How can a binder grip a patch of β-strands and loops where nonpolar side chains lie among histidines and charged groups? It must cover the greasy surfaces without leaving buried polar atoms unpaired. The target here is a DUF3617 family protein from Sphingomonadaceae, and the binder is a nanobody.

Target sequence: MAVMLAATLLGPALASAMPPVRDAVLPRLAVLGRIQPGLWALRDREPDGRTRQQCIVDPDMFVQLAHPGPRCQRFVIDDQPVTGTVHYSCPGAGHGRTTIRLETPALIQIDSQGVTAGAPFSMAVEGRRLGDCPAAGRRRR

Starting nanobody: EVQLVESGGGLVQAGGSLRLSCVASGITIDDNAMAWYRQPPGNERDWVATIFFGFTHYADSVKGRFTVSRDNAKNTLYLQMNSLEPEDTATYYCWDNQNRIWGQGTLVTVSS

Folding the sequences together gives this model.
């Protein structure tokens, strides 16, 4: 009479046959996996653009140059081997759309536009890897 | 030629409503960050609202009263302004963030 309760064993199995997507594993652009971490020179492509150096321990940092800090929510728009576009959202601080184009693992073009505190921003940056990041405090000379 | 043309401004009593339109030509607005700015008399141009990739943002002073939207078929950006206050009196401008182009502006006057 309760043999249909053996289908109860299948009910949870159907639910477990499609495990939920983990929140902590958000889609990443394939291009980010091809970029070398290290010390990077970041040059604004404007005619009088400034150059600054930054240690990039994770290429994901290139997505949010306009909103430095914790990784914000991401929405992948286009995901190709050498170019990718993602929309990111930082509640309370803003959001942007970043396109990263890989010329080599050590040379990239970053175009980003969006909003900072709601107002629009735009940036165009060339990144060039200079080498390894300096070892913090280990290379006392 | 890329061109932005605003319309829908006018004189309205406090508490009233207006809908502004910004018709774009030469571009498709659904690919661009688009914004409304306003310039109160004798003051600087202030940001009002932004629409970008389905997300909308508002200045605190208009949040809950103004709504930015777009109609892709008409290539038109809208600003619905409700519960208008005298402090909303300004010339309203449409902004195309990608092309860095302003519209000509439309005057909104809110009388008490």
């Amino acid at each position: 009479m309760a043999v249909m309760l053996a289908a109860t064993l299948l009910g949870p199995a159907l639910a477990s046959a499609m495990p939920p997507v983990r929140d902590a594993v958000l889609p990443r652009l394939a291009v980010l996996g091809r970029i070398q971490p290290g010390l990077w020179a970041l040059r604004d492509r404007e005619p009088d653009g400034r150059t600054r150096q930054q240690c990039i321990v994770d290429p994901d940092m290139f997505v949010q140059l306009a909103h430095p800090g914790p990784r914000c929510q991401r929405f992948v728009i286009d995901d190709q081997p050498v170019t990718g576009t993602v929309h990111y959202s930082c509640p309370g601080a803003g959001h942007g759309r970043t396109t990263i184009r890989l010329e080599t693992p050590a040379l990239i073009q970053i175009d980003s536009q969006g909003v900072t505190a709601g107002a629009p921003f735009s940036m165009a940056v060339e990144g060039r890897r200079l080498g390894d990041c300096p070892a913090a405090g280990r290379r006392r000379r | 030629e890329v061109q932005l043309v605003e319309s829908g401004g006018g004189l309205v009593q406090a508490g009233g409503s207006l809908r502004l339109s910004c018709v774009a030509s030469g571009i498709t607005i659904d690919d661009n960050a688009m914004a409304w700015y306003r310039q109160p008399p004798g003051n600087e141009r202030d940001w009002v609202a932004t629409i970008f990739f389905g997300f909308t943002h508002y200045a605190d002073s208009v949040k809950g009263r103004f709504t930015v939207s777009r109609d892709n078929a008409k290539n038109t950006l809208y600003l619905q302004m409700n519960s208008l206050e005298p402090e909303d009196t300004a010339t309203y401008y449409c902004w195309d963030n990608q092309n860095r182009i302003w519209g000509q502006g439309t005057l909104v006057t809110v009388s008490s």

Residues are numbered sequentially along each chain, not by an antibody scheme. All structures and binding outcomes here are computer predictions, not measurements.

The starting design is the first lead. Its CDR2 loop lies against the target's strands around His87 and His95, while framework and CDR3 residues meet a target loop at Gly118 to Pro120. Every mutation is made in the binder.

## Mutant 1

Q: What do Phe52→Tyr in CDR2 and Trp95→Tyr in CDR3 do?

A: Computed binding goes down, and no reliable pose emerges. Phe52 lies across the target's His87, His95, Gly96, Arg97, Gln113 and Gly114, where an added hydroxyl may not fit. Trp95 only grazes the target's Pro120, but either mutation could be responsible.

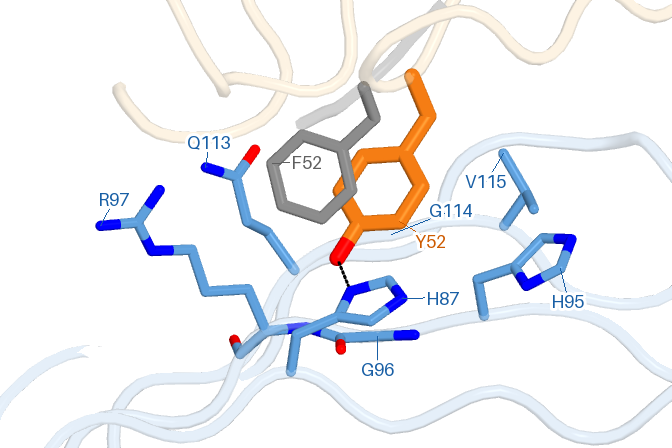
Phe52→Tyr near the target's His87, His95 and Arg97, with the old side chain gray, the new one orange and target residues blue. Dashes in these pictures mark polar contacts in a single prediction; the text follows the consensus of the predictions, so the two can differ.

## Mutant 2

Q: How about Phe52→Ser and Phe53→Val, with Asn97→Tyr in CDR3?

A: This mutant ranks lower and cannot be placed with confidence. It removes both rings resting on the target's His87, and adds bulk where Asn97 hydrogen-bonds to the backbone of the target's Phe121. These effects cannot be separated.

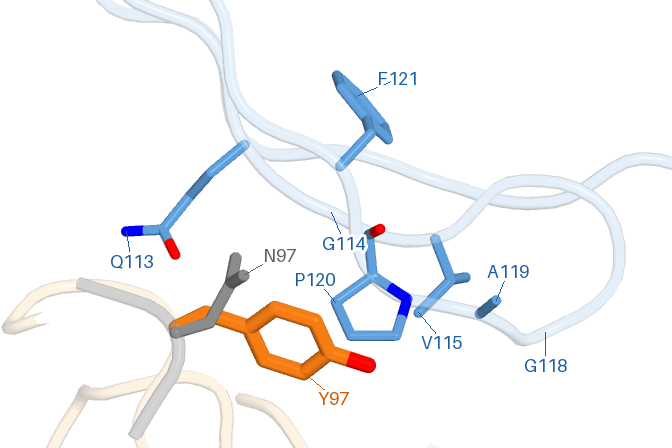
Asn97→Tyr, overlaid on the earlier pose, near the target's Pro120 and Phe121.

## Mutant 3

Q: What happens with Phe55→Asp in CDR2?

A: The modelled interaction gets weaker, leaving the pose uncertain. Phe55 leans on the target's His95, and a short, charged side chain probably makes a poor substitute for that nonpolar contact.

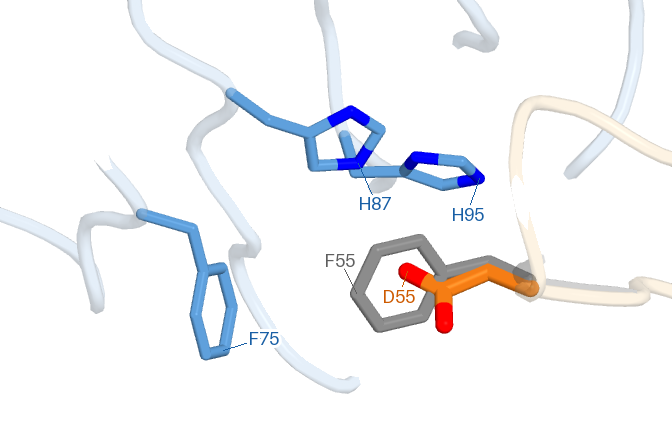
Phe55→Asp, overlaid on the earlier pose, near the target's Phe75, His87 and His95.

## Mutant 4

Q: What follows from Ala33→Leu in CDR1, plus Phe53→Leu and Phe55→Tyr?

A: The trio comes out behind in the prediction, with no dependable pose. Ala33 just brushes the target's Gln113, while the phenylalanines cover its His87 and His95. Crowding or altered ring packing might be the cause.

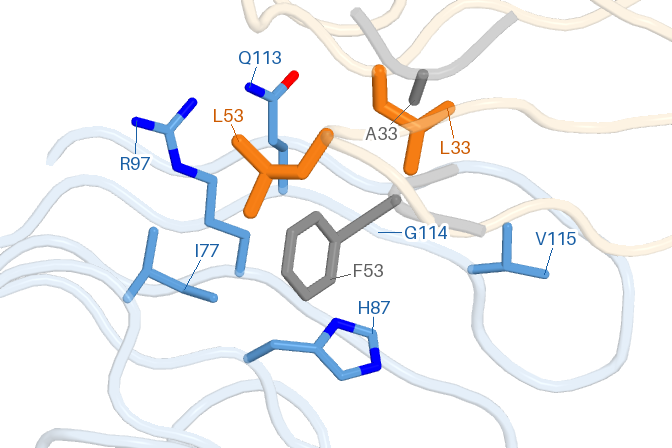
Ala33→Leu and Phe53→Leu near the target's His87, Arg97 and Gln113.

## Mutant 5

Q: What is the effect of Trp95→Ser?

A: The mutant is predicted to bind more weakly, and its placement is unclear. Trp95's faint contact with the target's Pro120 hardly explains this; the large ring may support the nanobody's own structure.

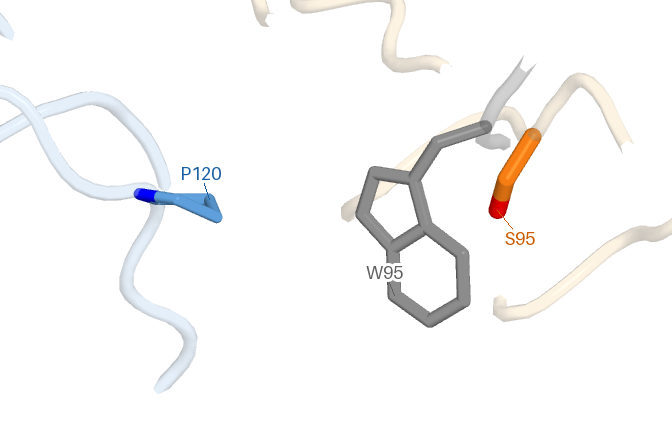
Trp95→Ser beside the target's Pro120.

## Mutant 6

Q: How does Phe55→Ile fare?

A: Computed binding goes up sharply, making this the current lead. Isoleucine rests on the target's His95 as phenylalanine did, and the binder's Thr50 loses touch with the target's Val115. The branched hydrocarbon may fit this pose better, but the contacts do not explain so large a gain.

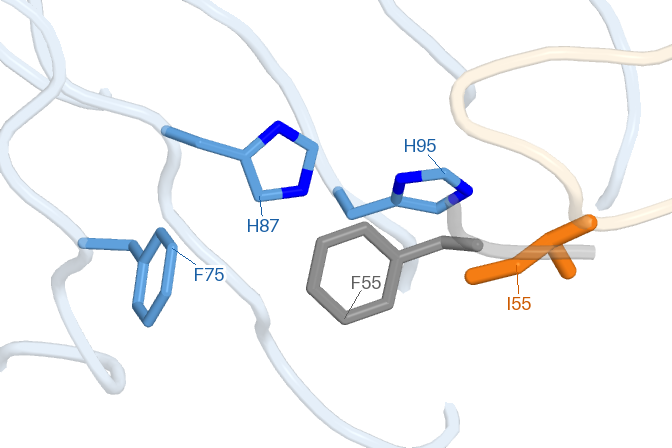
Phe55→Ile near the target's Phe75, His87 and His95.

## Mutant 7

Q: What about Phe53→Asn, with Arg100→Lys in CDR3?

A: The pair ranks higher and is carried forward. Asn53 still meets the target's His87, so that contact needs no ring. Lys100 keeps the salt bridge that arginine makes to the target's Glu46 in the previous lead, but drops the hydrogen bonds to its Ser122. The contacts offer no clear reason for the gain.

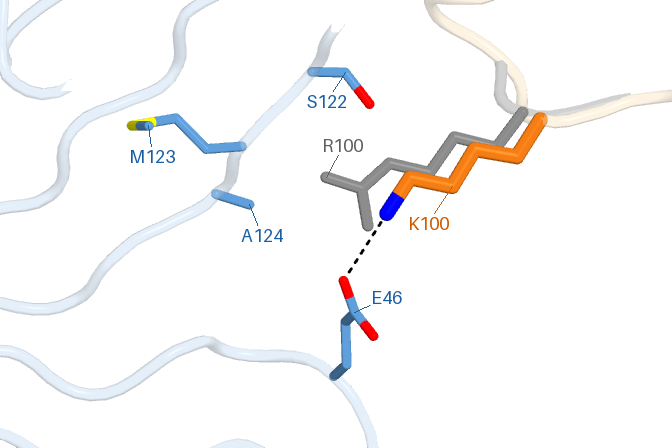
Arg100→Lys near the target's Glu46 and Ser122.

## Mutant 8

Q: What does Asn97→Ser do?

A: The modelled interaction gets stronger, and this becomes the current lead. Serine keeps the contact with the target's Pro120 and the hydrogen bond to its Phe121 backbone, and adds hydrogen bonding to its Ser122. The binder's Lys100 also bonds to that serine's backbone, and Ala33 reaches the target's Gly114. A shorter side chain probably lets the chains approach more closely.

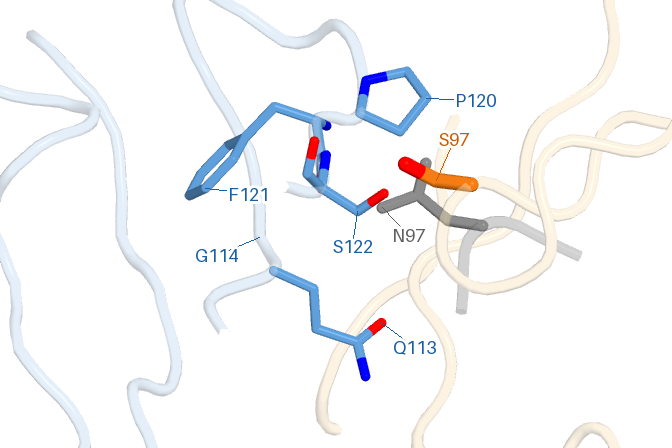
Asn97→Ser near the target's Pro120, Phe121 and Ser122.

## Mutant 9

Q: What comes of Ala33→Val, Phe52→Ile and Ile55→Phe?

A: Together they come out ahead in the prediction, and all are kept. The pose shifts. Val33 lies against the target's Arg97 and Gln113, replacing alanine's backbone bond to Gln113 and contact with Gly114. Ile52 covers a smaller patch than phenylalanine: the target's His87, Gly96 and Arg97. Position 55 leaves the target's His95 for its Phe75 and His87.

The binder's Trp47 and Thr50 now engage that His95, while some contacts with the target's Gly118 to Pro120 loop disappear. The gain may reflect this whole rearrangement, and no single mutation can be credited.

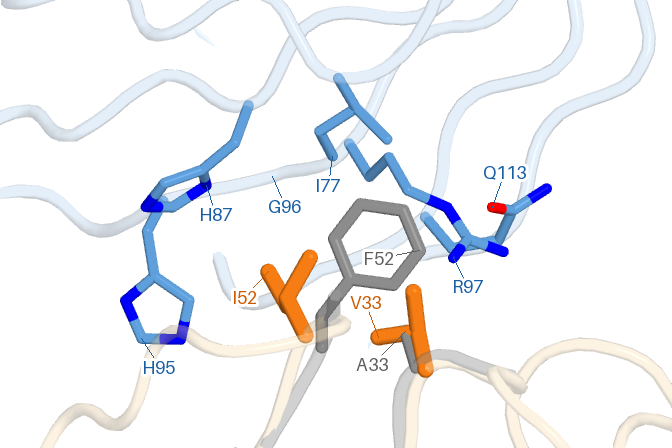
Phe52→Ile and Ala33→Val, with the old binder laid onto the new pose, near the target's His87, Arg97 and Gln113.

## Mutant 10

Q: How do Thr50→Asn and His57→Ser, both in CDR2, compare?

A: Computed binding falls steeply, and no convincing pose remains. In the current lead, Thr50 hydrogen-bonds to the target's His95, and His57 bonds to its His87 while touching both histidines. The replacements are also polar, so reach and geometry probably matter.

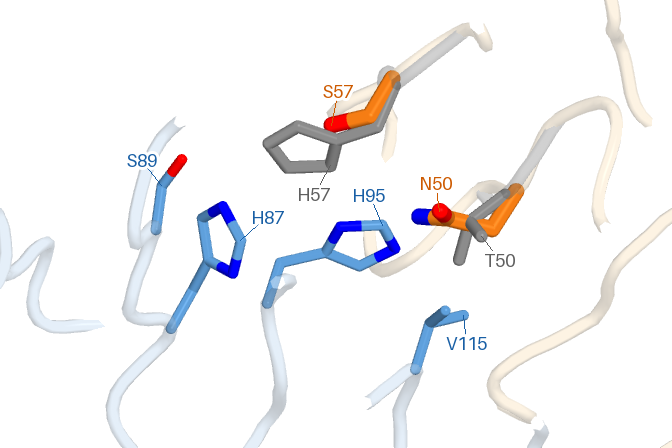
His57→Ser and Thr50→Asn, overlaid on the earlier pose, near the target's His87 and His95.

## Mutant 11

Q: And Thr50→Val with Phe55→Asp?

A: This mutant ranks far lower, with its pose unresolved. Valine has threonine's shape but lacks the hydroxyl to bond with the target's His95. Aspartate brings charge where a ring meets the target's Phe75 and His87. Either could be costly.

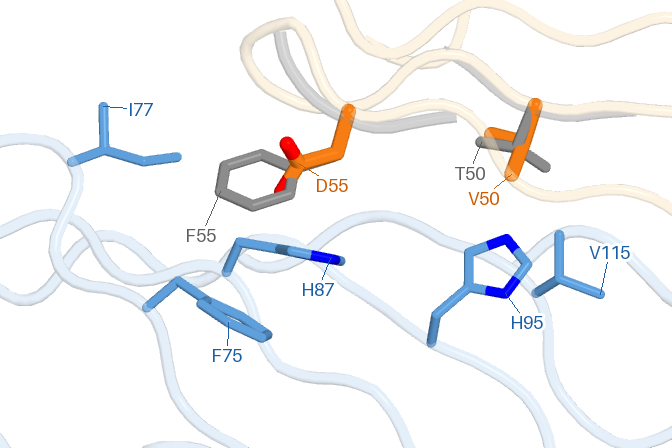
Thr50→Val and Phe55→Asp, overlaid on the earlier pose, near the target's Phe75, His87 and His95.

## Mutant 12

Q: What results from Asp31→Leu in CDR1 and Ser97→Thr?

A: The pair is predicted to bind more weakly. Both positions keep their backbone hydrogen bonds, to the target's Arg97 and Ser122 respectively, and Thr97 still touches its Gln113. The binder's Trp102, however, loses contact with the target's Pro120. Threonine's extra methyl may nudge CDR3, or removing a negative charge near the target's Arg97 may matter.

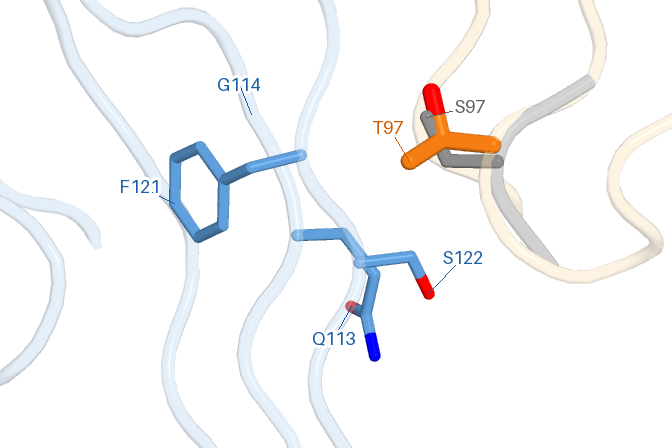
Ser97→Thr near the target's Gln113 and Ser122.

## Mutant 13

Q: Where does Phe55→Leu land?

A: It comes out behind in the prediction. Leucine keeps contact with the target's His87 but misses its Phe75, suggesting that this pose rewards a ring long enough to reach both.

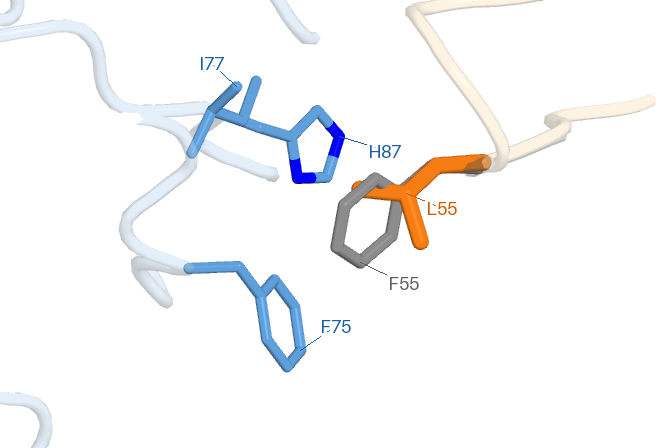
Phe55→Leu near the target's Phe75, Ile77 and His87.

## Mutant 14

Q: What does Thr50→His do?

A: The modelled interaction gets much weaker, and no trustworthy pose is found. Threonine both touches and hydrogen-bonds to the target's His95. Histidine can form hydrogen bonds too, but its ring is probably too bulky here.

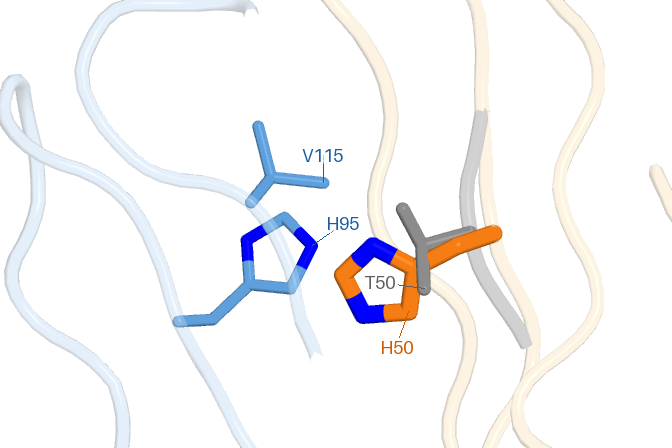
Thr50→His, overlaid on the earlier pose, near the target's His95 and Val115.

## Mutant 15

Q: How about Phe55→Val?

A: Computed binding goes down sharply. Like leucine, valine touches the target's His87 and loses Phe75. Being smaller still, it probably leaves a wider gap, which would fit the larger penalty.

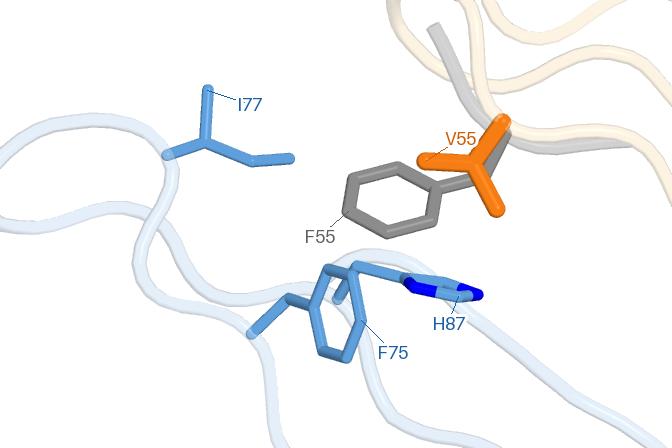
Phe55→Val near the target's Phe75, Ile77 and His87.

## Mutant 16

Q: What happens with Val33→Tyr, Ile52→Val and Asn53→Leu?

A: The mutant is predicted to bind far more weakly and lacks a credible pose. All three original residues meet the target's Arg97, with Asn53 hydrogen-bonding to it and touching the target's Ile77. Tyrosine may crowd the site, valine may underfill it, and leucine cannot make that bond.

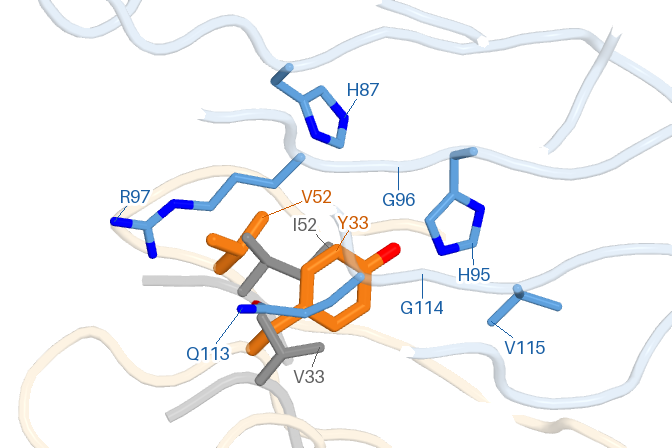
Val33→Tyr and Ile52→Val near the target's His87, Arg97 and Gln113.

## Mutant 17

Q: What is the effect of Ile52→Glu?

A: It ranks far lower, with no well-defined pose. Isoleucine lies on the target's His87, Gly96 and Arg97. Although the arginine offers an opposite charge, burying a carboxylate here probably costs more than pairing could repay.

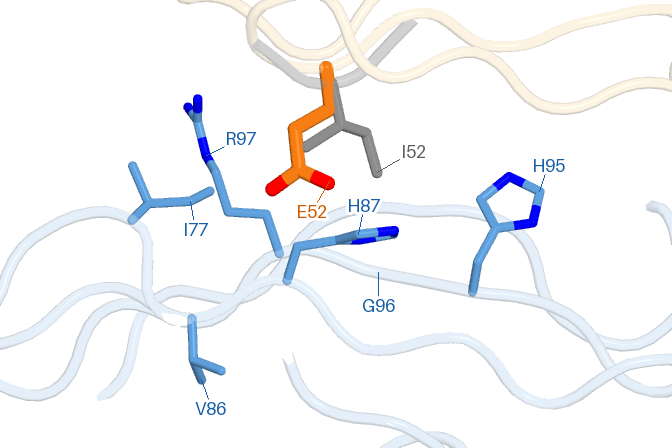
Ile52→Glu, overlaid on the earlier pose, near the target's His87, Gly96 and Arg97.

## What this target wants

The best design is mutant 9, which has a confidently modelled interface and ranks far higher than the start. It carries Ala33→Val, Phe52→Ile, Phe53→Asn, Asn97→Ser and Arg100→Lys, with position 55 back at phenylalanine.

Final nanobody: EVQLVESGGGLVQAGGSLRLSCVASGITIDDNVMAWYRQPPGNERDWVATIINGFTHYADSVKGRFTVSRDNAKNTLYLQMNSLEPEDTATYYCWDSQNKIWGQGTLVTVSS

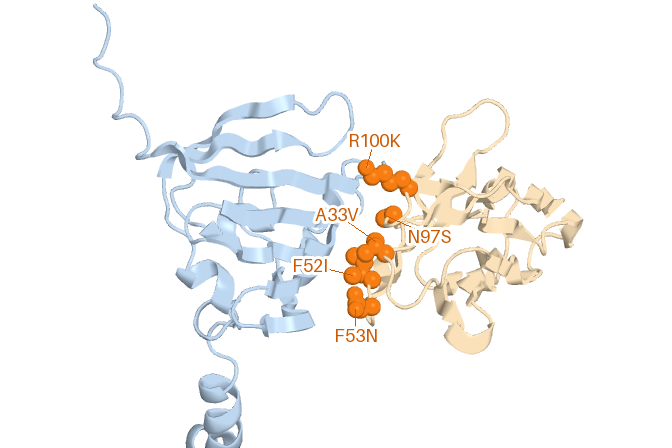
The final complex, with the target pale blue, the binder pale orange and side chains that differ from the start as orange spheres.

The predictions favor a CDR2 that mixes nonpolar packing with compact hydrogen bonding. Binder position 52 suits a hydrophobic side chain over the target's His87, Gly96 and Arg97. Position 55 suits phenylalanine reaching the target's Phe75, although isoleucine does better in the earlier pose. The binder's Thr50, His57 and Asn53 supply hydrogen bonds to the target's His95, His87 and Arg97, respectively, though the last two are never changed alone.

Elsewhere, the favored design places a small, polar Ser97 by the target's Ser122, a positive Lys100 by its Glu46, Val33 against its Arg97 and Gln113, and aromatic Tyr37, Trp95 and Trp102 around its Pro120. The predictions argue against acidic residues at binder positions 52 and 55, a bulky ring at 50, shrinking Trp95 to serine and, in the final pose, shortening Phe55.